# Substitutions in a minibinder against a TIGR00725 family protein

Target, a TIGR00725 family protein: MRKKVVSVIGGHKCSKEVEQLSLKLGKELAKVVDILISGGLSGTMESVCKGFKEGKGVTIGIITSYDKNDANPYVDIVIPTGIGLARNVLVVKSADVVVALPGEAGTLSEIAFCLQFGIPVISLNSWDIQGVIKAKTVDQAVCKVKELLPASPGDNGIKKFKKGQGFYKQGEAG

Starting binder: QLSKADLVLIILAAYYDKVFSDYSVKASFDKKTQTLILKNKKGERAEFAFDKKGNLRLKKYDKNGKLKSDKIIAKKQ

A model of the two together, with the target as the first chain:
Amino acid sequence: MRKKVVSVIGGHKCSKEVEQLSLKLGKELAKVVDILISGGLSGTMESVCKGFKEGKGVTIGIITSYDKNDANPYVDIVIPTGIGLARNVLVVKSADVVVALPGEAGTLSEIAFCLQFGIPVISLNSWDIQGVIKAKTVDQAVCKVKELLPASPGDNGIKKFKKGQGFYKQGEAG
Amino acid sequence: QLSKADLVLIILAAYYDKVFSDYSVKASFDKKTQTLILKNKKGERAEFAFDKKGNLRLKKYDKNGKLKSDKIIAKKQ
């Protein structure tokens, strides 16, 4: 059974305004996805994890070091990779959709990975580059996430089960 | 170890080559100017670098080294 996953990328430092934007984004995303992945560190990563947990979601932090204690306190599951900046590929490749918050060159590199790999990336007041999906508000960003999430496997399975009264329950899941 | 800016330049050069197909990539880095340089078979070049405001610029030069375009391809918001 596959969970719906969003990754959120952004700077390890942020202004108070971006902190509040990130917190709200996390809280609203928890309404539409099961799991949030981040780089698991400070700044926007911490604020979005906090918001997602306030929304009762599960957070995963894929961090640069081998020490799981380097993760911010709102990460439920820490993956201490020890592979440094290369972990950014894991953050974006693990997601169904990526949302980018304001950030520096590291955030742009993650956006570039999304563009290179064809992973949908929504820029919420972040970098403006050809290929991103632009959003100006949390509500716009969450709406785009809902549109881009893969279809539920259960919709097709439900029709199959209801159709088959020459019957068997297969327990098929995607 | 490559900096985050270096990684951005490498990845975007690959993205640019994929999307625009103007260059058969022969790539080099100028570490002093923090510039990624792509050349094509015609001797034309594209240069990717961050400007002083933090935007990513793409400059294109003809085979004689004359600047043909200078665009911001990623604007920091």

Every structure and every effect on binding described here is computed rather than measured.

## 1. L7M + F20Y + A74W + Q77N

What do these substitutions do to the starting binder, the first parent?

Prediction: Together they are deleterious. They lie in helix 1, helix 2, strand 5 and the terminal loop, respectively. Neither parent nor mutant docks convincingly, so contacts offer no explanation.

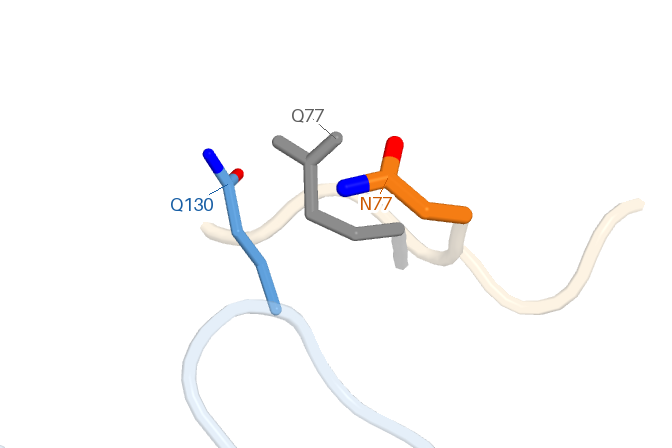
Q77N near target Q130, with the parent overlaid on the mutant's pose (old side chain gray, new orange, target blue). These views use one predicted model apiece and draw its polar contacts as dashes; a bond that most other predictions lack is treated as absent in the text.

## 2. L2I + L9N + L12E + A14L

What follows from altering the binder's opening loop and helix 1 together?

Prediction: The set is beneficial, and this mutant becomes the parent. A defined pose appears, with I2 against target A105, N9 against target F113 and L14 against target I129, while E12 grazes target Q116. No substitution can be credited separately.

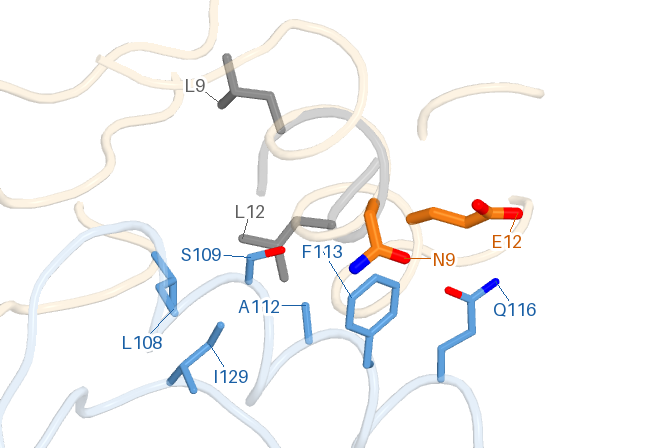
L12E and L9N with target L108, S109, A112, F113, Q116 and I129.

## 3. A74F

How does phenylalanine fare in the binder's strand 5?

Prediction: A74F is strongly deleterious. The alanine nestles among target L108, W127 and I129, whereas the mutant has no reliable placement. This hydrophobic spot probably has room for a methyl group but not a ring.

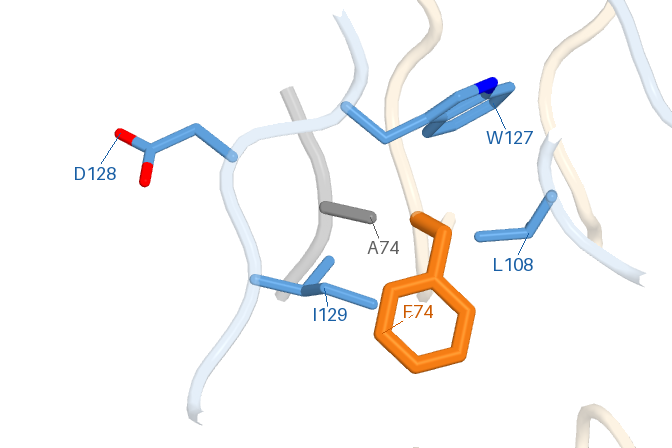
A74F with target L108, W127, D128 and I129.

## 4. Y16L + V19I + I37V + K76D

What happens when a charge reversal accompanies three hydrophobic replacements?

Prediction: The combination is deleterious, and the pose becomes uncertain. Binder Y16 and V19 (helix 2) and I37 (strand 2) have no consistent target contact, but loop residue K76 forms a salt bridge with target E104 and lies against target W127. Aspartate may repel that glutamate, though it is not tested alone.

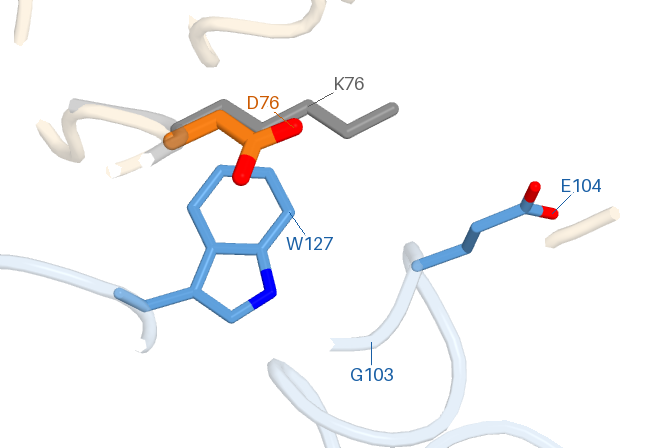
K76D with target G103, E104 and W127.

## 5. D6P

What does proline do in the binder's helix 1?

Prediction: D6P is neutral, so the parent keeps aspartate. Contact shifts from target S109 to target A105. Proline is often tolerated near the start of a helix, and the acidic group seems dispensable.

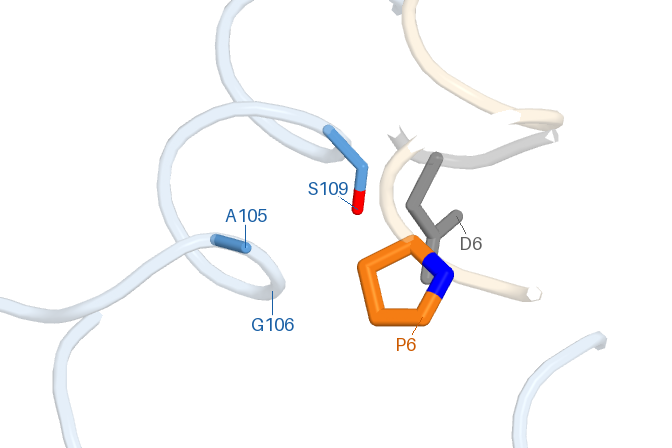
D6P with target A105, G106 and S109.

## 6. N9F + E12N + G54M + I73H

How does the binder respond to changes across helix 1 and strands 4 and 5?

Prediction: The effect is strongly deleterious. In the parent, N9 meets target F113, while E12, G54 and I73 brush target Q116, W127 and I129, respectively. The mutant lacks a dependable pose. Added bulk at position 9 or 54 could crowd the interface, but the effects cannot be separated.

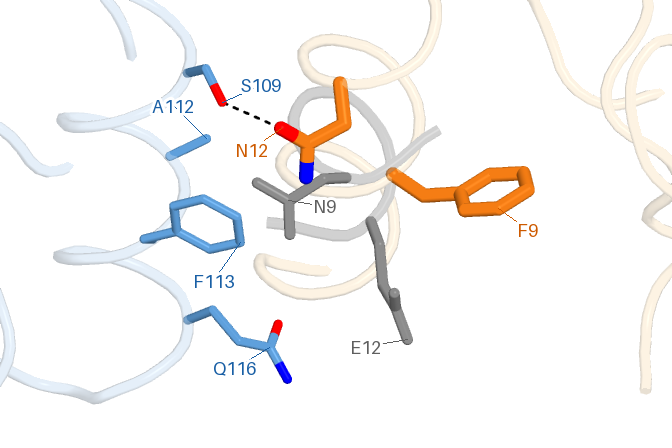
N9F and E12N with target S109, A112, F113 and Q116.

## 7. K75L

What comes of replacing this lysine in the binder's terminal loop with leucine?

Prediction: K75L is deleterious. K75 shares a backbone-to-backbone hydrogen bond with target D128, and the mutant's placement is unresolved. Leucine has the same backbone groups, so that bond alone does not explain the result.

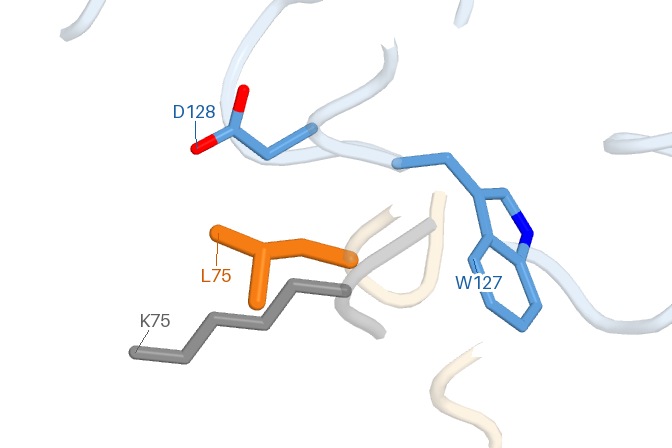
K75L with target W127 and D128, the mutant overlaid on the parent's pose.

## 8. Y15G

What if the binder loses the side chain just after helix 1?

Prediction: Y15G is beneficial and is carried forward. Neither residue touches the target consistently, but binder N9 gains a hydrogen bond to target Q116. Glycine's flexibility in this loop may let the helix settle more favorably.

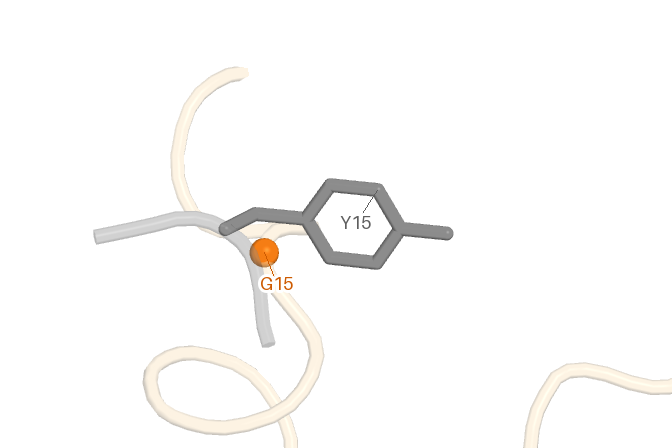
Y15G, with no target residue close enough to draw.

## 9. F50W

How does a larger aromatic ring fare in the binder's strand 3?

Prediction: F50W is beneficial and joins the parent. Both rings rest against target A105, L108 and W127, and the broader indole may cover them better. Elsewhere Q77 gains contact with target W127, while A13 parts from target Q116, A74 parts from target L108, and K75 loses its bond to target D128.

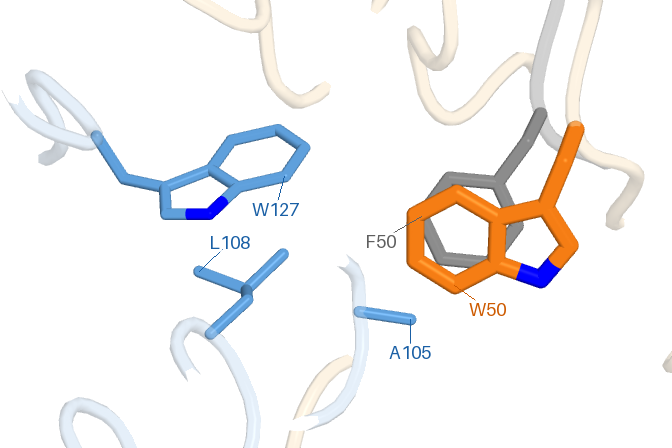
F50W with target A105, L108 and W127.

## 10. Y16K

What does lysine do in place of tyrosine in the binder's helix 2?

Prediction: Y16K is strongly deleterious, leaving no trustworthy pose. Y16 has no persistent target partner, so contacts do not account for this. The ring may support the binder's own fold.

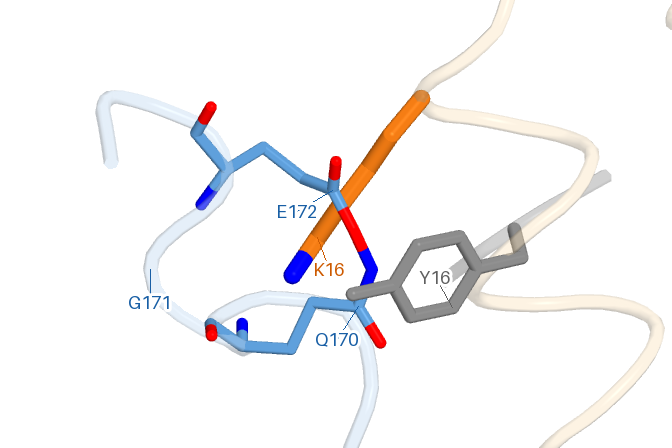
Y16K with target Q170, G171 and E172, the mutant overlaid on the parent's pose.

## 11. G15Y

With W50 in the binder, what happens when tyrosine returns to position 15?

Prediction: The reversal is strongly deleterious. Position 15 still makes no stable target contact, and the mutant even regains A74's contact with target L108 and K75's backbone bond to target D128. As in mutant 8, the preference for glycine may reflect loop geometry.

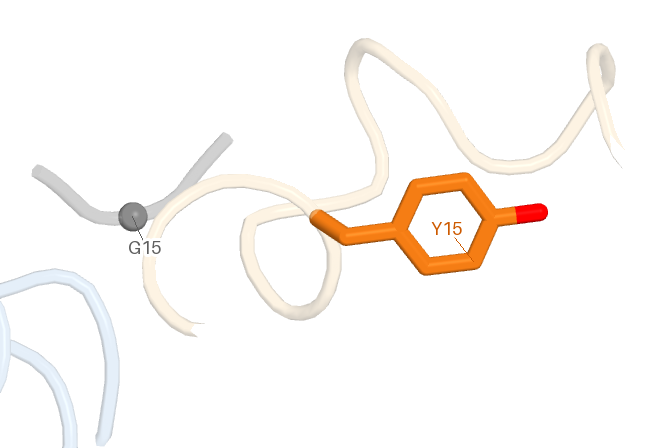
G15Y, with the parent overlaid on the mutant's pose and no target residue near enough to draw.

## 12. L14A

What follows when position 14 in the binder's helix 1 returns to alanine?

Prediction: L14A is strongly beneficial and is retained. Alanine keeps leucine's contact with target I129, while A13 now reaches target L115 and Q116, and A74 reaches target L108. The smaller side chain probably lets the helix sit closer, so mutant 2 may have improved despite its leucine here.

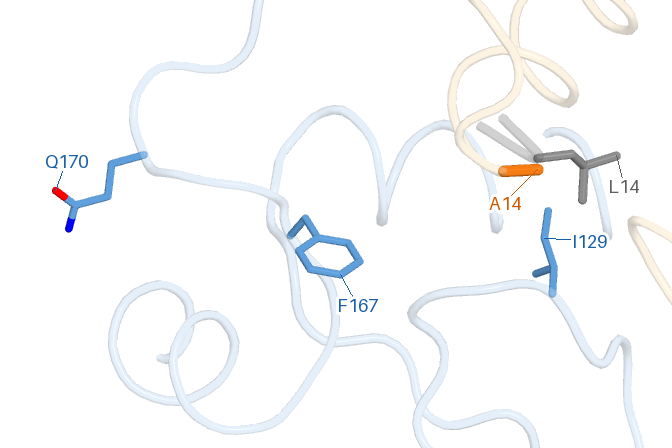
L14A with target I129, F167 and Q170.

## 13. Q77V

How does valine compare with glutamine at the binder's C-terminus?

Prediction: Q77V is neutral, and glutamine stays. Either residue lies against target N125 and S126, suggesting that the side-chain amide adds little.

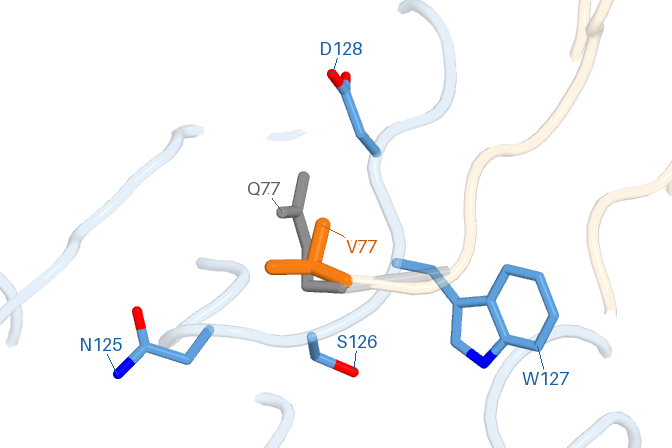
Q77V with target N125, S126, W127 and D128.

## 14. W50Y

How does tyrosine compare with tryptophan in the binder's strand 3?

Prediction: The exchange is neutral, leaving the parent unchanged. Tyrosine holds the contact with target W127 but gives up target L108. A ring against W127 may be the main need, although contacts do not show why tyrosine matches tryptophan when phenylalanine falls short in an earlier parent.

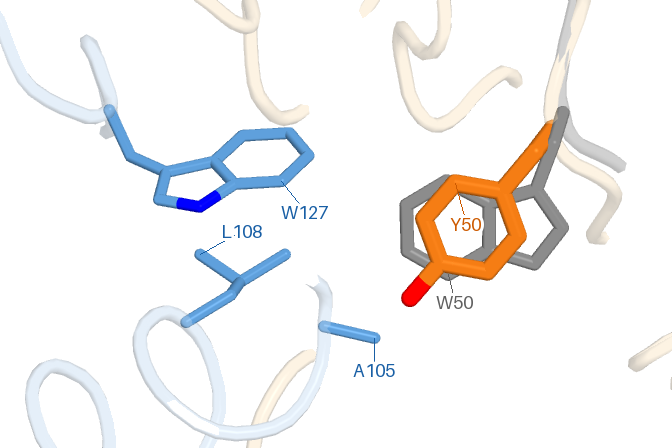
W50Y with target A105, L108 and W127.

## 15. I10A

What does shortening this isoleucine in the binder's helix 1 do?

Prediction: I10A is strongly deleterious. Isoleucine spans L108, S109 and A112 on the target's helix, and without it the binder has no well-defined placement. Alanine is probably too short to cover that surface.

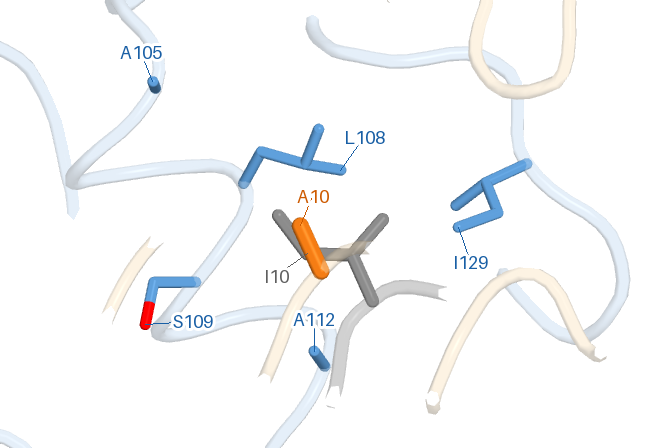
I10A with target A105, L108, S109, A112 and I129.

## 16. A14F

What happens with an aromatic ring at binder position 14?

Prediction: A14F is strongly deleterious. The ring reaches target L108, A112 and L115 as well as I129. However, N9 loses its hydrogen bond to target Q116, I10 loses target A112, and A13 loses target L115. Like leucine, phenylalanine seems to prop helix 1 away from the target at its neighbors' expense.

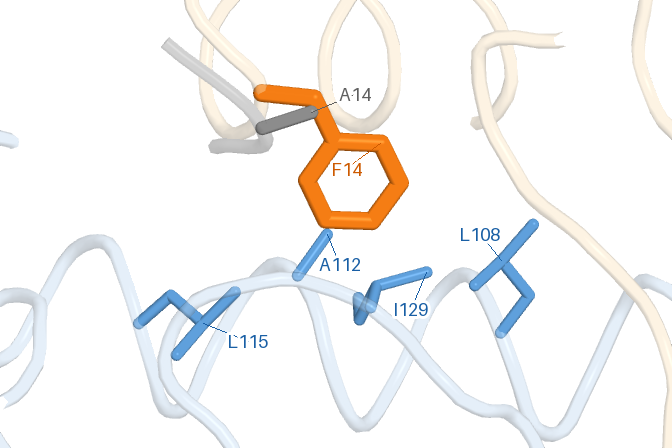
A14F with target L108, A112, L115 and I129.

## 17. D6L + N9L + I10A + K60E

What results from reworking the binder's helix 1 while reversing a charge in strand 4?

Prediction: The set is strongly deleterious, with no credible pose. In the parent, D6 touches target S109, N9 engages target F113 and Q116, and I10 covers target L108, S109 and A112. K60 has no regular target partner. Mutant 15 suggests that I10A could suffice for the decline, leaving the other substitutions' effects unknown.

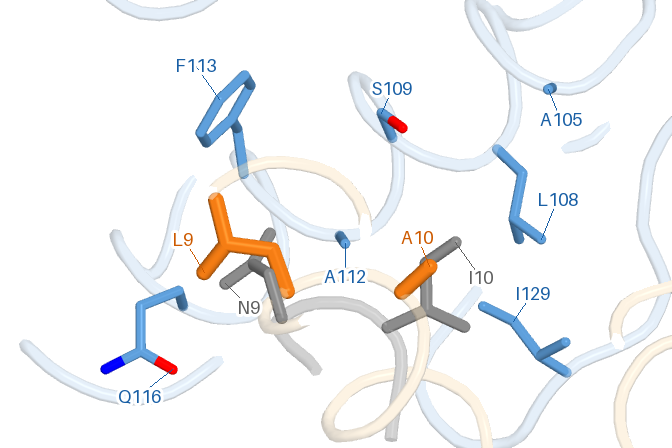
N9L and I10A with target A105, L108, S109, A112, F113, Q116 and I129.

## What this target wants from a binder

Mutant 12 is the best overall. Its accumulated substitutions, L2I + L9N + L12E + Y15G + F50W, are predicted to be strongly beneficial relative to the start, and its interface is modelled with confidence.

Final binder: QISKADLVNIIEAAGYDKVFSDYSVKASFDKKTQTLILKNKKGERAEFAWDKKGNLRLKKYDKNGKLKSDKIIAKKQ

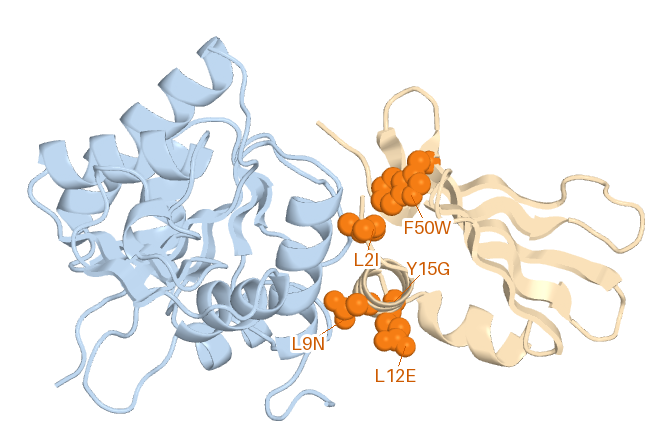
The final complex, with the target pale blue, the binder pale orange and side chains that differ from the start as orange spheres.

The predictions favor a binder helix fitted closely against the target's helical surface. That means a substantial hydrophobic side chain at position 10 for target L108, S109 and A112, and a small one at 14 beside target I129. Binder A13 meets target A112, L115 and Q116, while N9 touches target F113 and hydrogen-bonds to target Q116, though neither position is varied alone.

Around target W127, the predictions favor tryptophan or tyrosine at binder position 50 and alanine at 74. The terminal loop adds a backbone bond from K75 to target D128 and a salt bridge from K76 to target E104, where a positive side chain is probably worth keeping. Binder G15 and Y16 are preferred even without lasting target contacts, while positions 6 and 77 tolerate proline and valine, respectively.

The computed results argue against bulk at binder positions 14 and 74, shortening I10, tyrosine at 15, lysine at 16, leucine at 75 and, less certainly, an acid at 76.